Engineer: The target is the Obg domain of the GTPase Obg from Polaromonas sp.

Target sequence: MKFVDEAFIDIAAGDGGSGCVSFSHEKYKEFGGPNGGDGGRGGHVYAVADVNLNTLVDFRFSRRHEARNGQHGMGSDMFGAKGDDIILKMPVGTILTDAETGEVLFELLVPGEQVLIAKGGDGGFGNLRFKSSTNRAPRSKTPGWPGERKNLKLELKVL

Starting minibinder: QEKPPEEMTERELTDEIYKKMREFIEEYEKGNYDKAEEILERIEELSDELKKVRAKKAEAMNQ

The predicted pose of the binder on its target:
């Protein structure tokens, strides 16, 4: 296999936002029902095969690529906003390899092909999710799930 | 015996967090709230260490 260009990048999908602990407030009630919303998912990282690109030079000068984290959940069952995704445009024929293991992870061989290369973390659960007949006023939440991070070697394939 | 978070790689921390979050949800749905709280405390420890590891890597790459 012959390659005409290479670059190394570090990508980070966003983390999910945490869930919220919150309760409704009603006049003369000490305990309203739980209403804490979930966190938003972290942003994904995509790669797109772009027919108008023929080098990896931009990636040699811009090594780090991070999507945004999701926002935390809010009261009144309001979900946190998801983090913005990012899209990395690469030449058709780009091979993405895990720089630490040497494993080929993705191949961008089809023009316009979009591939998810790092998944954003899921949003955490707010306390509303934990309401049950035996726990009608839950005070639990989860943190957001961590986003994927990868160190990649990019190689532009001849042919 | 559980490995201290400070001895874990970033990948080990991430995988363990996902495992523990699934375990937390399972125990919570069974009504095992004391166990679920223990698991949540562990998740927070792992998450704190993961943030430290990622921050250290990000700082090193900016220099």
């Amino acid at each position: 296999m012959k390659f005409v260009d290479e670059a190394f990048i570090d990508i980070a999908a966003g983390d999910g936002g945490s869930g919220c602990v919150s309760f409704s407030h009603e006049k003369y009630k000490e305990f309203g029902g739980p209403n804490g919303g979930d966190g938003g998912r972290g942003g994904h990282v995509y790669a797109v095969a772009d027919v108008n690109l023929n080098t990896l030079v931009d990636f040699r000068f811009s090594r780090r690529h991070e999507a945004r984290n999701g926002q935390h959940g809010m009261g009144s069952d309001m979900f946190g906003a998801k983090g913005d995704d990012i899209i990395l445009k690469m030449p058709v024929g780009t091979i993405l390899t895990d720089a630490e293991t040497g494993e080929v992870l993705f191949e961008l061989l089809v023009p316009g092909e979009q591939v998810l290369i790092a998944k954003g973390g899921d949003g955490g659960f707010g306390n509303l999710r934990f309401k049950s007949s035996t726990n009608r006023a839950p005070r639990s939440k989860t943190p957001g799930w961590p986003g994927e991070r990868k160190n990649l070697k990019l190689e532009l394939k001849v042919l | 015996q559980e490995k201290p978070p400070e001895e874990m790689t970033e990948r080990e921390l991430t995988d363990e967090i996902y495992k523990k979050m699934r375990e937390f949800i399972e125990e919570y749905e069974k009504g095992n709230y004391d166990k679920a709280e223990e698991i949540l405390e562990r998740i927070e420890e792992l998450s704190d260490e993961l943030k430290k590891v990622r921050a250290k890597k990000a700082e090193a790459m900016n220099q």

Analyst: All structures and binding effects here are computed predictions, with no experimental measurement behind them.

Engineer: Good or bad for binding: threonine in place of the binder's Ile17 and leucine in place of its Ile25?

Analyst: Neither, by prediction, so the starting design remains the reference. On the binder's first helix, Thr17 still meets the target's Pro146, while Leu25 keeps target Phe125 and adds Trp145. Binder Thr14 loses that proline, so gains and losses may cancel.

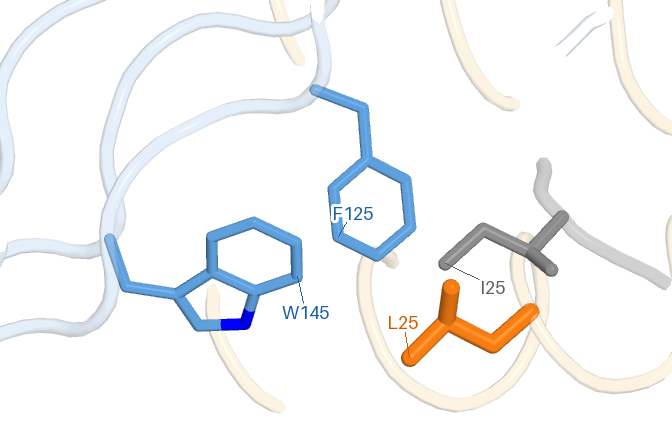
Leucine in place of Ile25 near target Phe125 and Trp145, with the old side chain gray, the new orange and target residues blue. Each close-up shows one of several predicted models, with close polar atoms joined by dashes; a bond that most other predictions lack is treated as absent in the text.

Engineer: Do glutamate in place of Phe24, tyrosine in place of Leu40 and aspartate in place of Ser47 weaken the binder?

Analyst: Yes, predicted binding is weaker, and no reliable complex emerges. Phe24 lies against the target's Phe130 and Thr142, and the other two graze its Pro143. Carboxylates may suit this largely nonpolar surface poorly.

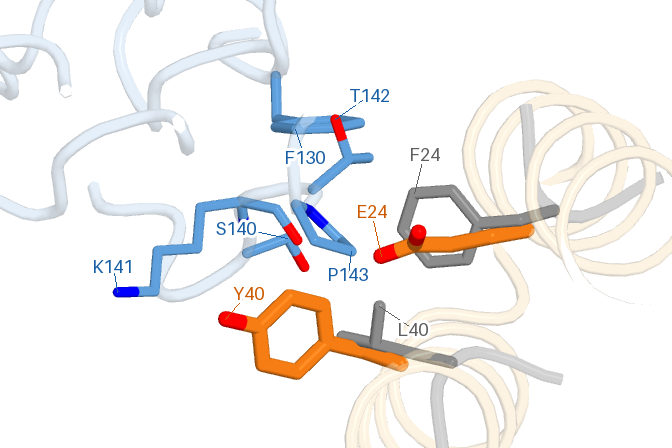
Tyrosine in place of Leu40 and glutamate in place of Phe24, near target Phe130, Thr142 and Pro143.

Engineer: Rate tryptophan in place of Arg54, arginine in place of Met61 and aspartate in place of Asn62: positive, negative or null for affinity?

Analyst: Negative, the prediction says, with the binder's placement uncertain. Arg54, on the second helix, forms a salt bridge with the target's Asp15, which tryptophan cannot replace. Met61's packing on target Asp10 and Asn62's hydrogen bond to target Arg64 are also at stake.

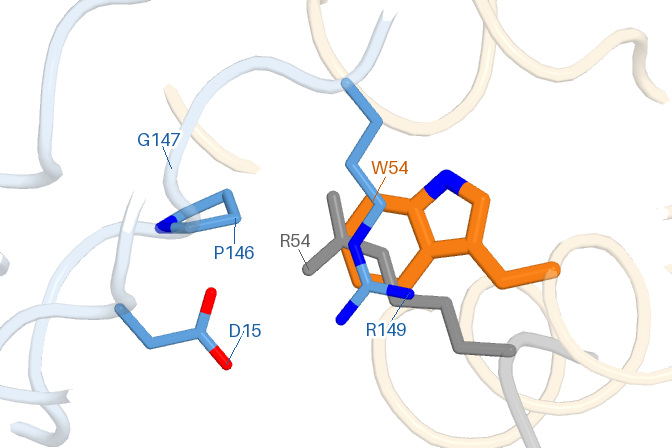
Tryptophan in place of Arg54, near target Asp15, Gly147 and Arg149.

Engineer: How does binding shift, if at all, with glutamate in place of Tyr18, alanine in place of Phe24 and tryptophan in place of Arg54?

Analyst: It shifts far downward in the model, leaving no trustworthy pose. The variant removes the arginine and both rings, which cover the target's Trp145, Pro146 and Phe130. Their separate costs are unknown.

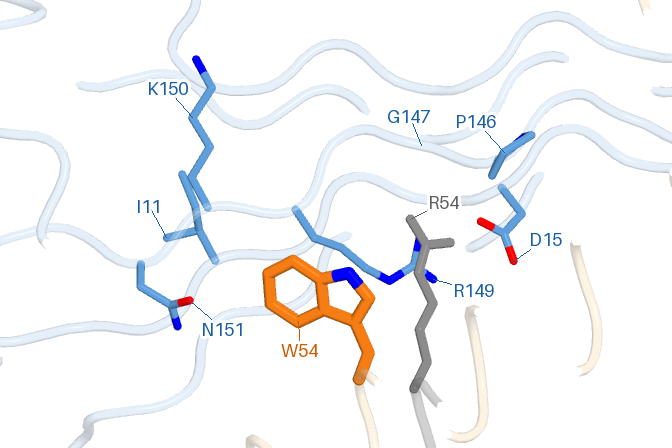
Tryptophan in place of Arg54, beside target Asp15, Pro146 and Arg149.

Engineer: If I introduce lysine in place of Tyr18 and histidine in place of Tyr33, does binding go down?

Analyst: No, it is predicted to hold steady. Lys18 still touches the target's Pro146, though without tyrosine's backbone hydrogen bond or Trp145 contact. His33 drops a hydrogen bond to target Thr134. Neither tyrosine seems essential in this reference.

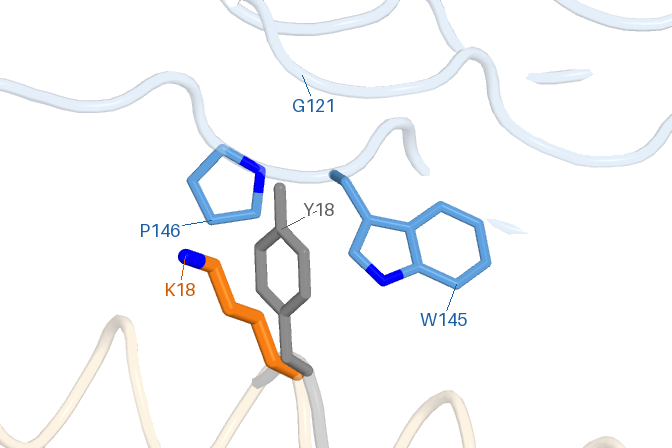
Lysine in place of Tyr18, near target Trp145 and Pro146.

Engineer: Is valine in place of Tyr18, with lysine in place of Asn62, deleterious?

Analyst: No, it is computed to be neutral. Valine keeps nonpolar contact with the target's Trp145 and Pro146. Lys62 lets go of target Arg64, while a new salt bridge from binder Glu10 to target Arg149 may compensate.

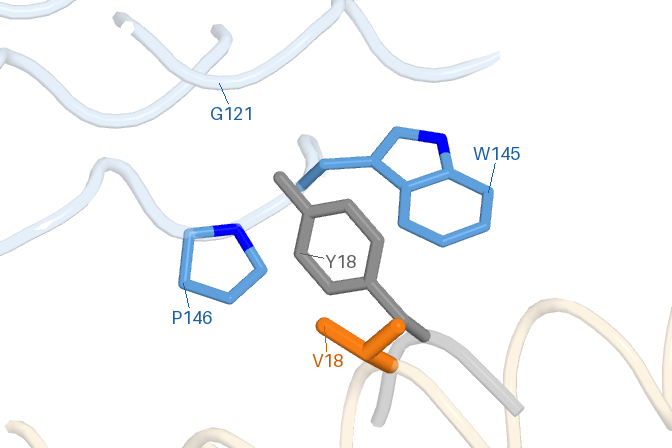
Valine in place of Tyr18, near target Trp145 and Pro146.

Engineer: Good or bad: lysine in place of Met21 and methionine in place of Ser47?

Analyst: Good, by a large predicted margin, and this variant becomes the reference. Lys21 retains methionine's packing on the target's Trp145 and adds a salt bridge to its Asp122. Where serine only grazes target Pro143, the longer Met47 covers both Pro143 and Trp145. Binder Tyr18 also gains a hydrogen bond to the Asp122 backbone. Either mutation, or both, could explain the gain.

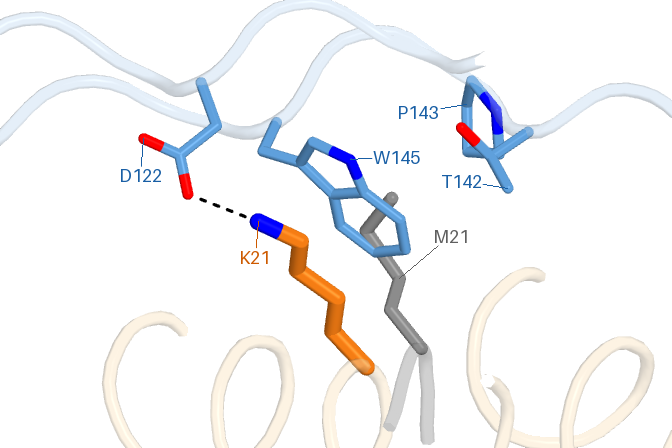
Lysine in place of Met21, near target Asp122 and Trp145.

Engineer: Would leucine in place of Tyr28 and glutamine in place of Met61 make a weaker binder?

Analyst: Not weaker, just about equivalent as modelled. Leu28 still rests on the target's Phe130 but gives up hydrogen bonds to that residue's backbone and Asn135. Gln61 adds one to target Asp10, perhaps offsetting the loss.

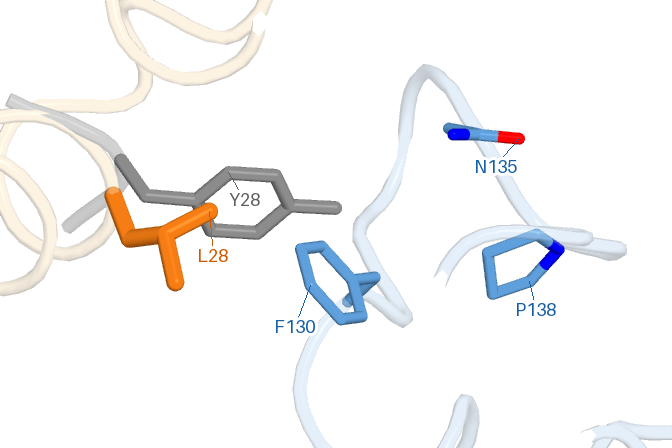
Leucine in place of Tyr28, near target Phe130 and Asn135.

Engineer: How would you rate phenylalanine in place of Tyr18, tyrosine in place of Leu40 and glutamine in place of Ile43?

Analyst: Strongly negative for predicted affinity, with no dependable pose. Phenylalanine lacks the hydroxyl for Tyr18's hydrogen bonds to the target backbone, and glutamine puts a polar group where Ile43 meets target Trp145. Tyr40 may also be too bulky.

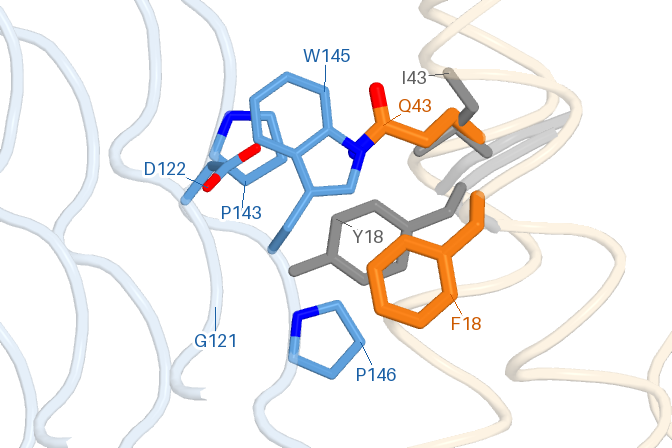
Phenylalanine in place of Tyr18 and glutamine in place of Ile43, near target Asp122, Trp145 and Pro146.

Engineer: Which way does binding move with leucine in place of Phe24, leucine in place of Glu44 and glutamine in place of Met61?

Analyst: Upward in the prediction, giving a new reference. Leu24 trades the target's Phe130 and Thr142 for its Phe125. Leu44 settles on target Pro143, where glutamate has no lasting contact, and Gln61 hydrogen-bonds to target Arg64. Broader hydrophobic coverage plausibly helps, though no mutation is isolated.

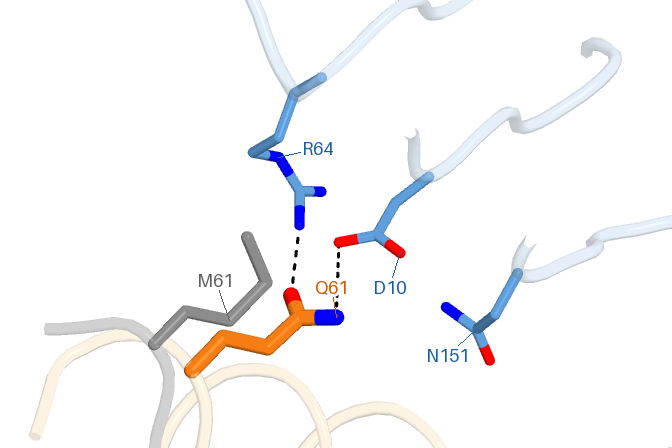
Glutamine in place of Met61, near target Asp10 and Arg64.

Engineer: So with phenylalanine in place of Tyr18 and aspartate in place of Gln61, does binding go down?

Analyst: Yes, it is expected to drop. Phe18 loses the hydrogen bonds to the backbone of target Asp122 and Pro146, along with most of the packing. Asp61 loses target Arg64 and sits near the like-charged Asp10.

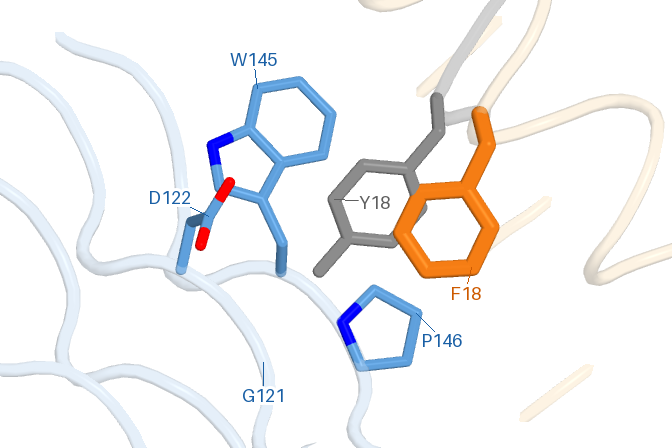
Phenylalanine in place of Tyr18, near target Asp122, Trp145 and Pro146.

Engineer: Are tyrosine in place of Glu10, leucine in place of Lys21 and tryptophan in place of Tyr28 deleterious?

Analyst: Yes, severely so by prediction. Leu21 keeps the target's Trp145 but loses its Phe125 and the Asp122 salt bridge. Trp28 stays on target Phe130 without the backbone hydrogen bond, and Tyr10 hardly reaches the target. The missing charge is a plausible cause, especially as binder Tyr18 also releases Asp122.

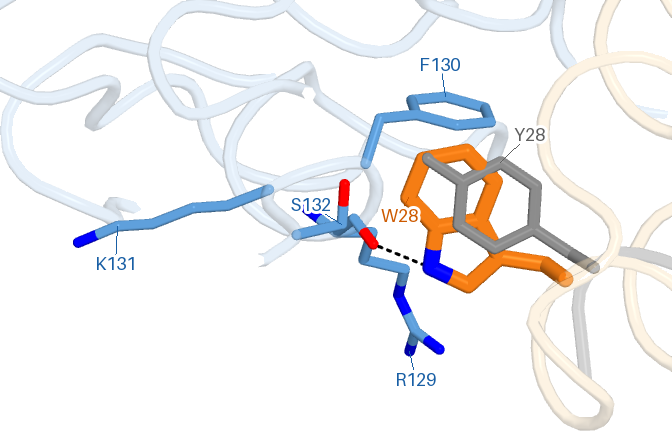
Tryptophan in place of Tyr28, near target Arg129 and Phe130.

Engineer: Good or bad: alanine in place of Arg11 and aspartate in place of Gln61?

Analyst: Neither, as computed. Arg11 only brushes the target's Asp98, so alanine gives up little. Asp61 again sits near target Asp10, apparently at little cost, which suggests Phe18 is the main problem when those two are paired.

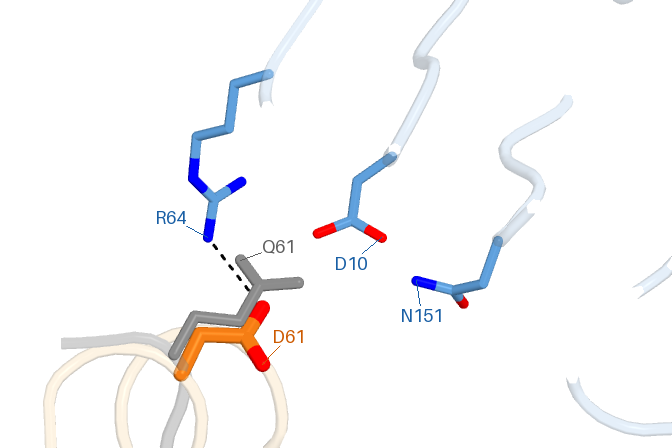
Aspartate in place of Gln61, near target Asp10 and Arg64.

Engineer: Is the binder weaker with arginine in place of Lys21, leucine in place of Tyr33 and asparagine in place of Leu44?

Analyst: Yes, weaker in the model. Arg21 preserves lysine's salt bridge and packing, and Leu33 moves from the target's Ser132 to its Asn135. Polar Asn44 largely leaves target Pro143, and binder Met47 loses target Trp145, so I suspect the thinner packing there.

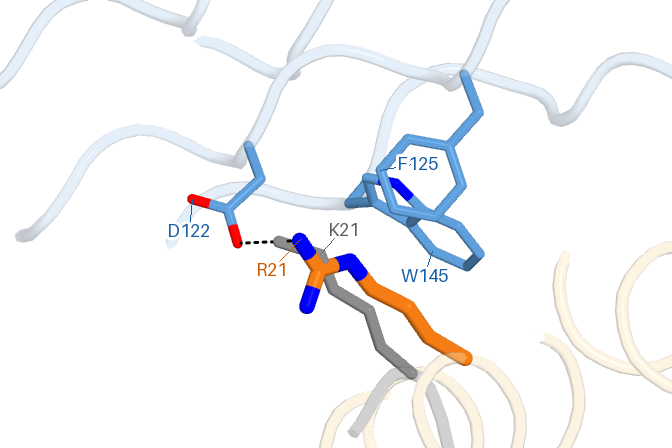
Arginine in place of Lys21, near target Asp122, Phe125 and Trp145.

Engineer: Positive, negative or null: valine in place of Thr14, leucine in place of Tyr28 and valine in place of Ile39?

Analyst: Positive for predicted affinity, so this becomes the reference. Val14 swaps threonine's hydroxyl for a methyl and turns a glancing contact with the target's Pro146 into packing. Leu28 keeps target Phe130 without the hydrogen bond, and position 39 makes no steady contact either way. Val14 is a plausible contributor, but untested alone.

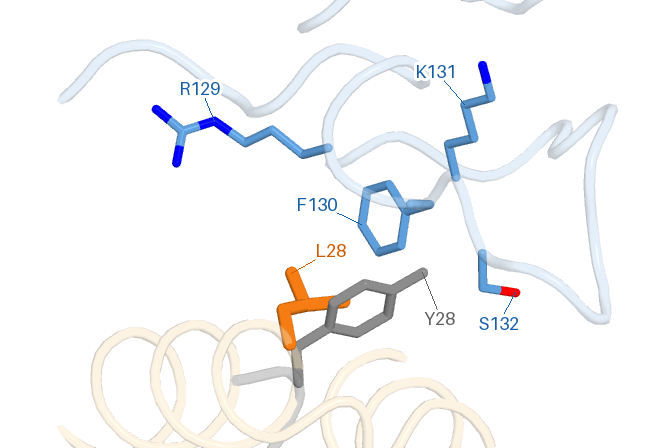
Leucine in place of Tyr28, near target Arg129 and Phe130.

Engineer: How does binding shift with methionine in place of Tyr18, methionine in place of Leu28 and asparagine in place of Glu37?

Analyst: Downward, by prediction. Met18 keeps only its packing on the target's Pro146, losing Trp145 and the backbone hydrogen bonds. Asn37 is shorter than glutamate and loses a hydrogen bond to target Ser140. Met28 adds target Arg129, apparently too little to compensate.

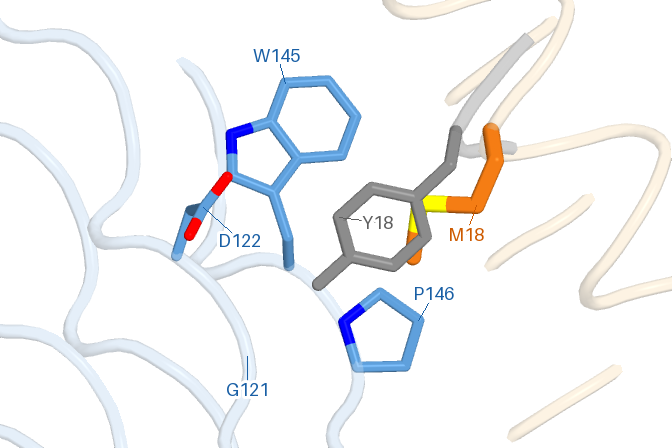
Methionine in place of Tyr18, near target Asp122, Trp145 and Pro146.

Engineer: If I introduce tyrosine in place of Leu28, leucine in place of Glu37 and serine in place of Met47, does binding go down?

Analyst: Yes, modelled binding drops. Tyr28 regains its hydrogen bond to the target's Phe130 backbone, but Leu37 cannot bond to target Ser140, and little Ser47 leaves Trp145 and barely reaches Pro143. Earlier references tolerate Tyr28, so the other two are likelier causes.

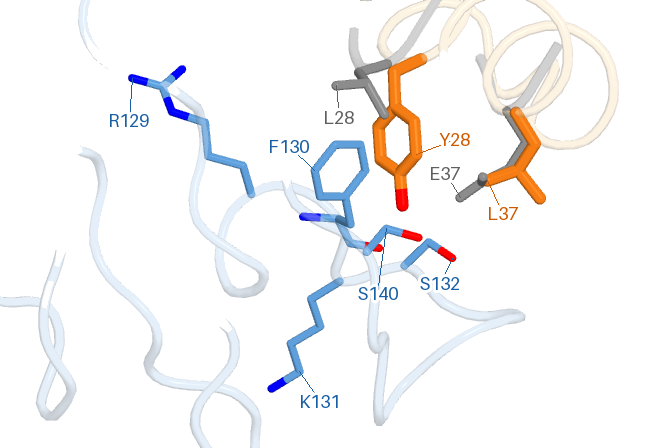
Tyrosine in place of Leu28 and leucine in place of Glu37, near target Phe130 and Ser140.

Engineer: Which design is best overall?

Analyst: The current reference, carrying Val14, Lys21, Leu24, Leu28, Val39, Leu44, Met47 and Gln61. It is predicted to bind far better than the start, with a confidently modelled interface.

Its sequence: QEKPPEEMTERELVDEIYKKKRELIEELEKGNYDKAEEVLERILELMDELKKVRAKKAEAQNQ

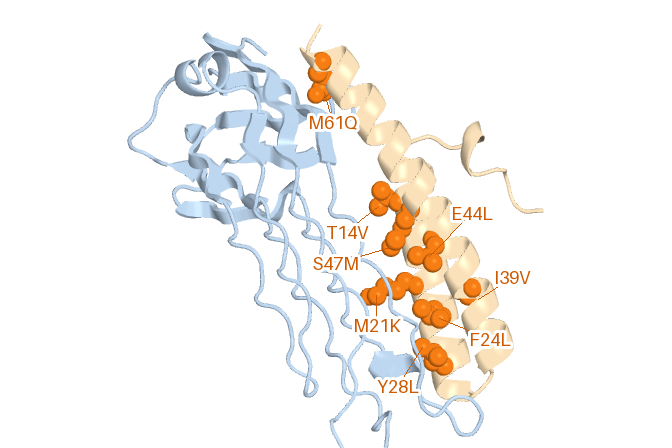
The whole final complex, with the target pale blue, the binder pale orange and side chains that differ from the start as orange spheres.

Engineer: What does this target want from a binder?

Analyst: The predictions favor nonpolar coverage of the target's Pro143, Trp145 and Pro146, supplied by binder positions 14, 17, 43, 44, 47 and 50. Aliphatic side chains at binder positions 24, 25, 28 and 40 suit its Phe125 and Phe130.

Around that packing, they favor binder Lys21 pairing with target Asp122, Arg54 with target Asp15, and Glu37 hydrogen-bonding to target Ser140. Binder Tyr18 looks replaceable at first, but worth keeping once it bonds to the target's Asp122 backbone. Binder positions 11 and 61 appear tolerant.

They disfavor variants that remove the positive charge at binder position 21 or 54, put small or polar side chains at 24, 43, 44 or 47, or place tyrosine at 40. Each of these comes with other mutations, so the individual preferences remain inferences.